A nanobody against an MmcQ/YjbR family protein

An aspartate sits on a helix of the target, an MmcQ/YjbR family DNA-binding protein from Bacteroidota, with a run of glycines from the nanobody's CDR3 draped over it. Every structure and outcome here is a computed prediction, not a measurement.

The target sequence is: MWKKPPFGPDTLVFKIGGKIFLLVGLDQIDELRFNVKCNPERAIELREKYEHTVLPGYHMNKKHWNTIIANRELDDKKLEELILHSYSLIMESLPTKIKQEIKGGS

The starting nanobody is: QVQLVESGGGLVQPGGSLRLSCAASGFTFFILAMYWVRQAPGKGPEWLSHMNIIGSNAKYTDSVKGRFTISRDNAKNTLYLQMNSLKPDDTAVYYCVALALGGGIRWYWGQGTQVTVSS

Predicted structure:
Amino acid sequence: MWKKPPFGPDTLVFKIGGKIFLLVGLDQIDELRFNVKCNPERAIELREKYEHTVLPGYHMNKKHWNTIIANRELDDKKLEELILHSYSLIMESLPTKIKQEIKGGS
Amino acid sequence: QVQLVESGGGLVQPGGSLRLSCAASGFTFFILAMYWVRQAPGKGPEWLSHMNIIGSNAKYTDSVKGRFTISRDNAKNTLYLQMNSLKPDDTAVYYCVALALGGGIRWYWGQGTQVTVSS
Repeated sequence: MWKKPPFGPDTLVFKIGGKIFLLVGLDQIDELRFNVKCNPERAIELREKYEHTVLPGYHMNKKHWNTIIANRELDDKKLEELILHSYSLIMESLPTKIKQEIKGGS
Repeated sequence: QVQLVESGGGLVQPGGSLRLSCAASGFTFFILAMYWVRQAPGKGPEWLSHMNIIGSNAKYTDSVKGRFTISRDNAKNTLYLQMNSLKPDDTAVYYCVALALGGGIRWYWGQGTQVTVSS
């Protein structure tokens, strides 16, 4: 049984309101990696605490984005928290009209 | 505890249609994307389509565009593949695959369902 689909995009791009909040690299050498937006002060704290797992964002603004190596010491609850934090930051950054359409979608 | 169970396969004549289902259960964590992959006799596995669960955008390999449609019922946590205009070359075992959390980010595979397109 294959661990990875044999073909398909080598990066999954997740958007809300037209803006990226999560990128998942599927062509990484050994371990799956993903990019998430993060509060800048928290991003630095995470990189210091998890020096080999939380890295400056690859191909993204390094002040606001981290690259996470998913199959190391961070547990599923923490990984989920990082993804949801990014979602919230991007949601808050959207024009008010777009936010209302997403939240109030009848 | 994640389980993916495919159903809806069978024998169909060329030009016919089938709808595959994949029921996902046991989730206590995020599913990021779900995929359909097939393996025909004597061939390597082939990616057909996937859908990001957040954002709900779908992509297809060229050989099935316009004939197959991936969709999801969020309330039932079920992925579908509507297959139209089936050809003998579509004969394969069809697998549902999920990319999800679970001790990191992992691939989860169903057991597959057989589709046979033959006169």

Numbering is sequential along each chain, with no antibody scheme. The aspartate is the target's D76, and its helix continues through L79, E80, I83 and L84. The site also includes strand residues such as F14 and F34, and an N-terminal loop carrying W2, P6 and F7. All swaps are in the binder, and each variant is made from and compared with the reference, the best design so far.

The first variant combines G103->V and I105->P in CDR3. The backbone of G103 hydrogen-bonds to the target's D76, while I105 rests on the target's L32, F34 and A70 and makes a backbone hydrogen bond to N71. The predicted effect on binding is strongly unfavorable. No reliable pose emerges. Both swaps restrict the backbone and proline removes an amide hydrogen, so either could distort the loop.

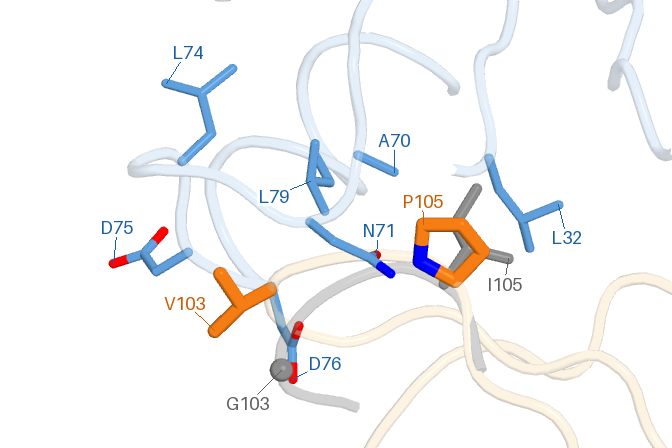
G103->V and I105->P laid onto the earlier pose near the target's L32, N71 and D76, with old side chains gray, new ones orange and target residues blue. Each close-up shows one of several predicted models, with close polar atoms joined by dashes; the text counts only contacts that most of the models share.

Next is L99->F, at a CDR3 leucine that only grazes the target's L12, V24, L26 and L32. The model expects binding to fall. The complex becomes uncertain, which suggests that light contact here does not mean room for a ring.

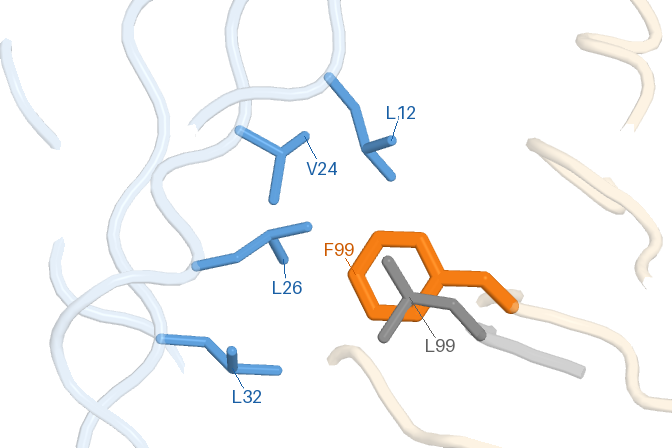
L99->F beside the target's L12, V24, L26 and L32.

L32->F comes with G102->T. The binder's L32, in CDR1, leans on the target's F14, and the G102 backbone bonds to D76. Together, the swaps are predicted to impair binding. The new ring reaches the target's L22 and I83 as well as F14, but T102 hardly meets D76. The binder's W47 shifts from the target's P9 to P5, and its H50 loses L12. The ring may gain its contacts by displacing its neighbors, though the threonine could share the cost.

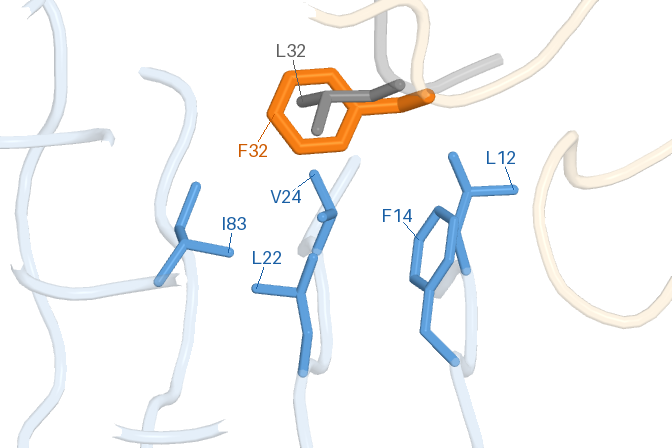
L32->F among the target's L12, F14, L22, V24 and I83.

L101->R and G103->T replace a leucine lying against the target's L79 and E80 and a glycine bonded to D76. This variant is probably much looser than the reference, by prediction. The model cannot place it with confidence. Arginine might look suited to an acidic helix, but it gives up leucine's compact hydrophobic surface, and threonine may strain the glycine turn.

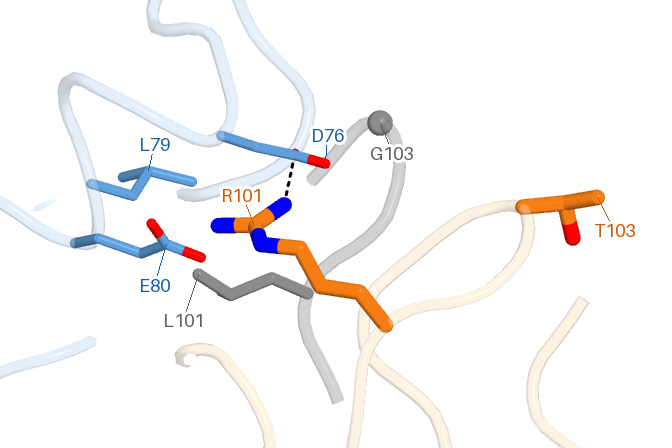
L101->R and G103->T by the target's D76, L79 and E80.

G102->V, on its own, changes another of the glycines whose backbone bonds to the target's D76. Predicted affinity is essentially unaltered. Valine only brushes D76, so this particular hydrogen bond appears dispensable.

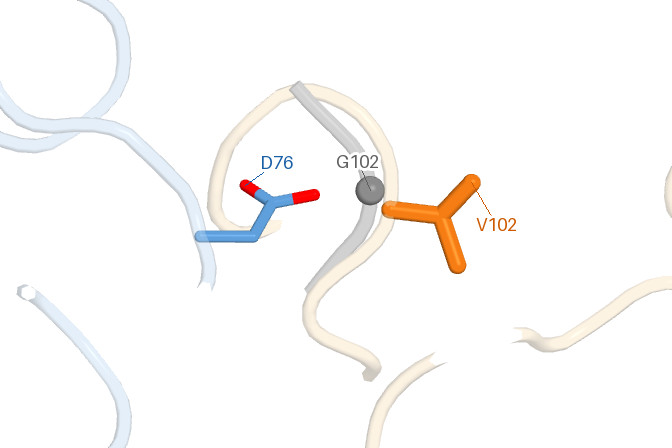
G102->V next to the target's D76.

L32->W puts the largest side chain where the binder's leucine touches the target's F14. In silico, it should lower affinity sharply. There is no trustworthy pose to inspect, but the indole is plausibly too big for the space between the target's strands and helix.

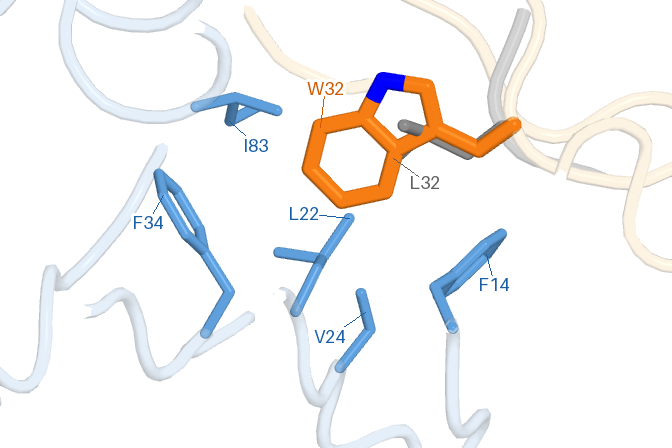
L32->W near the target's F14, L22, V24, F34 and I83.

L101->R is now paired with G102->N, altering the contact with the target's L79 and E80 and the adjacent bond to D76. The computed effect on binding is heavily unfavorable. The docking is again unresolved. Since position 102 accepts valine, suspicion falls on the arginine, although it is not isolated.

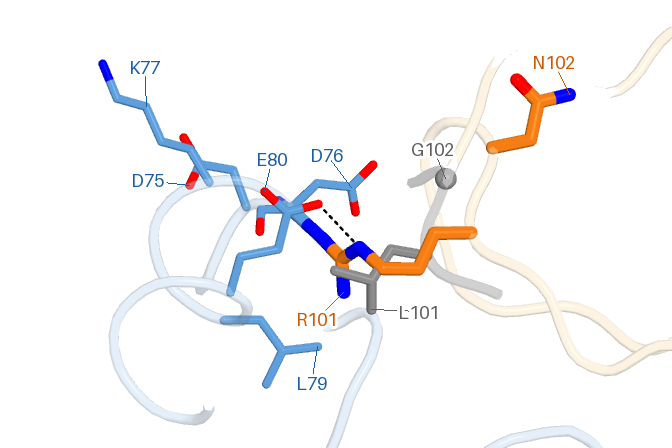
L101->R and G102->N along the target's D76, K77, L79 and E80.

W107->F changes a CDR3 tryptophan that lies across the target's K3, K4, P5 and L26. Here the model expects binding to rise. Phenylalanine keeps L26 and trades the others for F7 and I29, while the binder's framework W109 also picks up F7. The smaller ring seems to let the target's F7 settle into a hydrophobic cluster in place of the lysine-rich stretch. This variant becomes the reference.

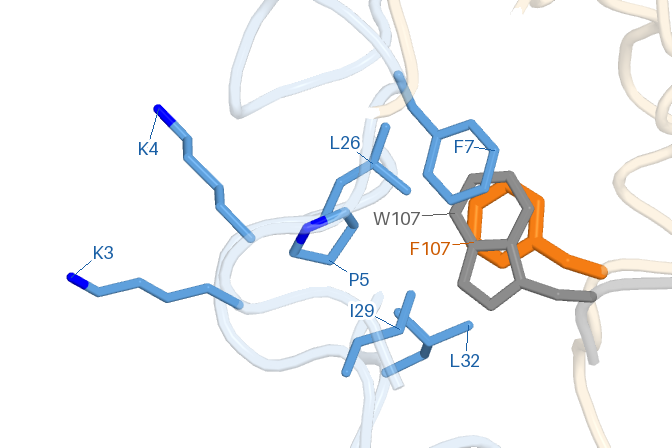
W107->F among the target's K3, K4, P5, F7, L26 and I29.

L32->D and G102->T act on the binder leucine facing the target's F14 and on the glycine beside D76. Introduced together, they are predicted to impair binding severely. No dependable pose results. Burying a carboxylate among hydrophobic side chains is the likelier problem, though the threonine may contribute.

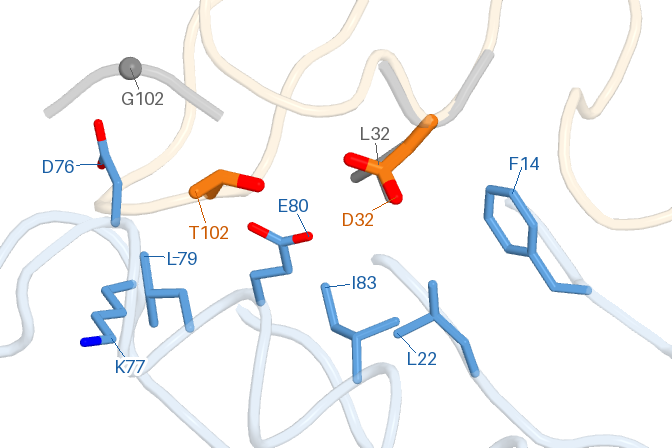
L32->D and G102->T laid onto the earlier pose by the target's F14, L22, D76 and I83.

G102->K is combined with I105->L. In the current reference, G102 bonds to the target's D76, and I105 touches the target's L32, F34 and A70 but lacks its earlier bond to N71. The prediction is probably tighter than the reference. L105 gives up F34, keeps the other packing and restores the backbone bond to N71, and the binder's L32 reaches the target's I83. K102 scarcely touches D76, so there is no sign of a salt bridge. Leucine may seat the loop better, but the swaps cannot be separated, and both are carried forward.

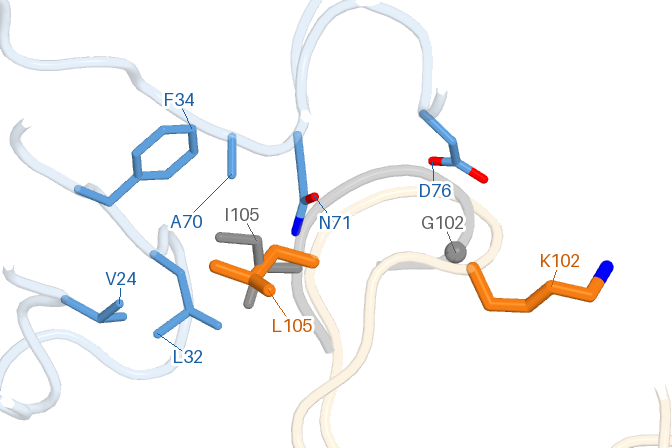
G102->K and I105->L near the target's L32, F34, A70, N71 and D76.

L105->I and F107->W restore two starting residues. L105 holds the target's L32, A70 and N71, and F107 now touches the target's F7, L26 and L32. Predicted affinity is badly compromised. Isoleucine regains F34 but drops the N71 bond, and tryptophan returns to K4 and P5. The binder's Y35 and V97 both lose the target's F7, consistent with that cluster coming apart. Evidently K102 cannot sustain the gains alone.

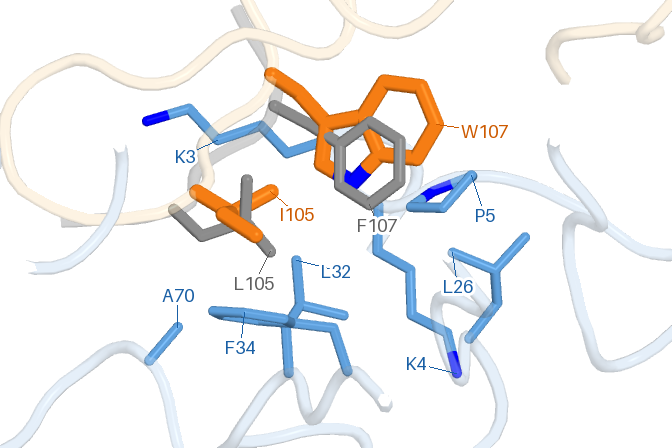
L105->I and F107->W with the target's K4, P5, L26, L32, F34 and A70.

G55->R and L101->K change a CDR2 glycine just within reach of the target's K15 and the leucine on L79 and E80. In silico, affinity should drop steeply. The model finds no convincing arrangement. Arginine near K15 could be repulsive, and a positive charge at 101 again accompanies a large loss.

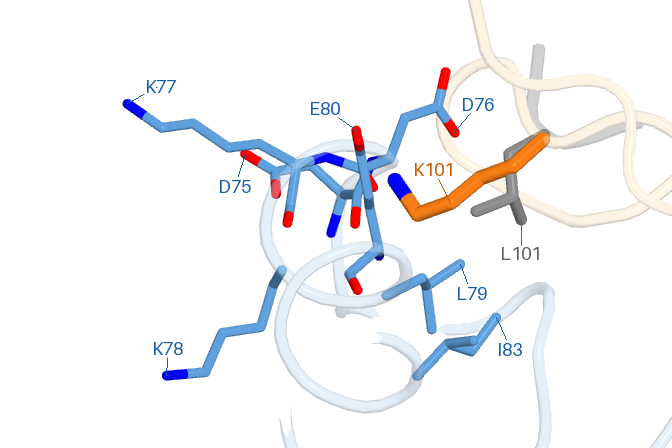
L101->K laid onto the earlier pose beside the target's D76, L79, E80 and I83.

Y35->N and L105->P replace a CDR1 tyrosine resting on the target's F7 and the leucine that meets the target's L32, A70 and N71. The modelled effect on binding is very unfavorable. With the pose uncertain, I can only infer that losing the aromatic contact, kinking the backbone at 105, or both, are responsible.

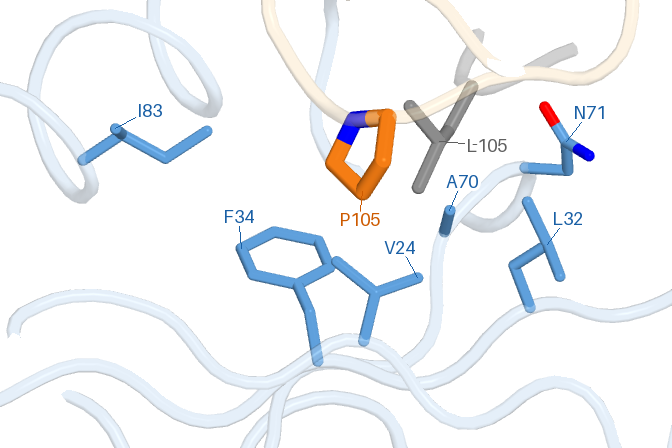
L105->P near the target's L32, F34, A70 and N71.

L99->I accompanies G104->D. L99 lightly touches the target's L12, V24 and L32, and the G104 backbone bonds to D76. The model expects binding to fall a long way. It offers no secure pose. A carboxylate beside D76 should be repelled, though the branched isoleucine may also disturb the loop.

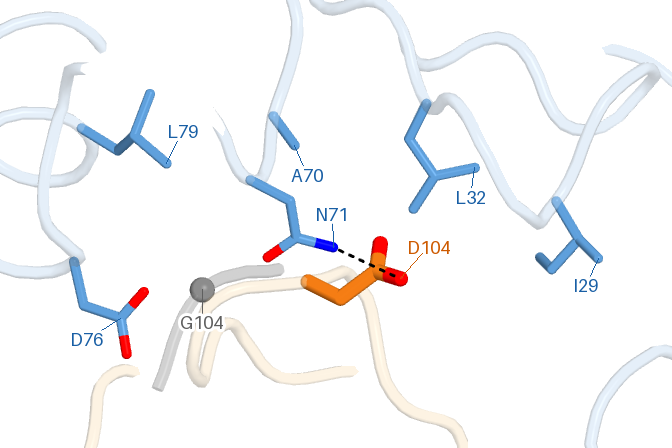
G104->D near the target's A70, N71, D76 and L79.

L105->V is tried with F107->W, changing the leucine at the target's L32, A70 and N71 and the ring against F7 and L26. In this binder, the pair is predicted to impair binding. Valine keeps the N71 bond and adds F34, but tryptophan moves back to the stretch from W2 to P5. The binder's V97 loses the target's F7, and its L32 loses I83. The retained bond may explain why this costs less than the isoleucine version.

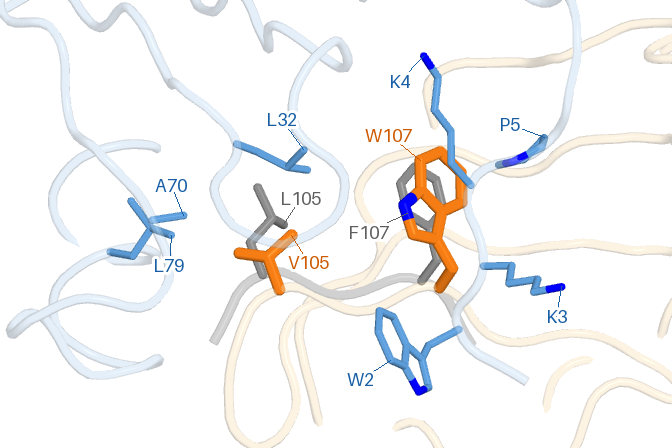
L105->V and F107->W with the target's W2, K3, K4, P5, L32 and A70.

F30->L comes with K102->G. F30, in CDR1, lies on the target's E80, I83 and L84, while K102 makes only glancing contact with D76. This variant is predicted to be tighter than the reference. L30 keeps that packing and adds a backbone hydrogen bond to E80, and the binder's F29 now settles on D76, K77 and E80. G102 does not recover its bond to D76. The smaller residue at 30 may let CDR1 approach the helix, though removing the lysine could help too. Both swaps enter the reference.

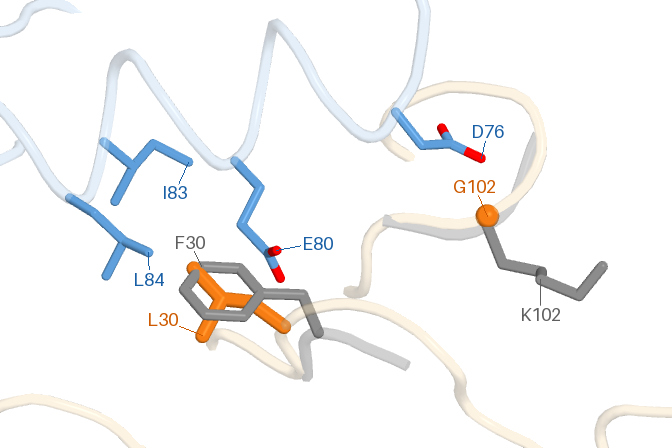
F30->L and K102->G along the target's D76, E80, I83 and L84.

F29->N and L105->I alter the ring on the target's D76, K77 and E80 and the leucine at the target's L32, A70 and N71. Predicted affinity is compromised. N29 hydrogen-bonds to D76 but leaves K77 and E80, and the binder's L30 loses L84 and its bond to E80. I105 again trades the N71 bond for F34. The new polar contact apparently cannot pay for these losses.

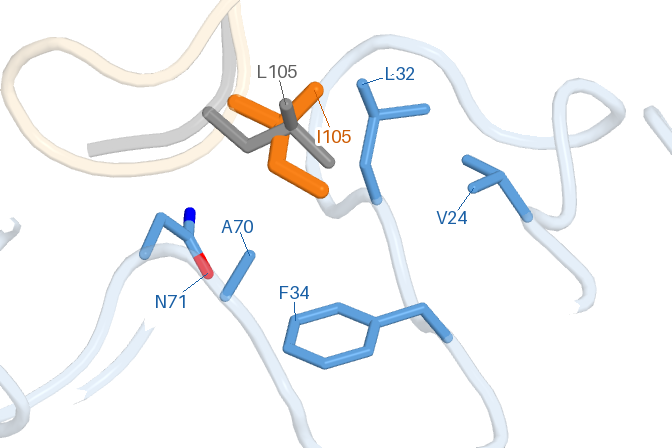
L105->I among the target's V24, L32, F34, A70 and N71.

The best design overall carries F30->L, I105->L and W107->F, with glycine back at 102. It has a confident modelled interface and is predicted to bind far better than the start.

Its sequence is: QVQLVESGGGLVQPGGSLRLSCAASGFTFLILAMYWVRQAPGKGPEWLSHMNIIGSNAKYTDSVKGRFTISRDNAKNTLYLQMNSLKPDDTAVYYCVALALGGGLRFYWGQGTQVTVSS

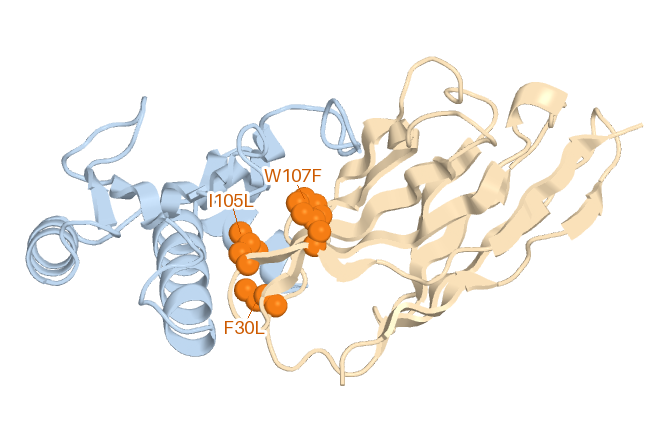
The final complex, with the target pale blue, the binder pale orange and the side chains that differ from the start as orange spheres.

The predictions favor moderately sized hydrophobic side chains and backbone hydrogen bonds against this target. Its F7 is best met by phenylalanine at binder position 107, supported by Y35, V97 and W109. Its helix suits F29, L30 and L101, with G103 and G104 offering their backbones to D76, while position 102 is more forgiving. Leucine at 105 goes with the bond to the target's N71, and leucines at binder positions 32 and 99 are best kept. The binder's W47, H50, N52 and I54 cover the target's loop and strands, but remain untested. Avoid larger rings at 32, 99 and 107. On the weaker evidence of paired swaps, also avoid charge at 32, 101 and 104, branched residues at 103, proline at 105, and asparagine at 29 or 35.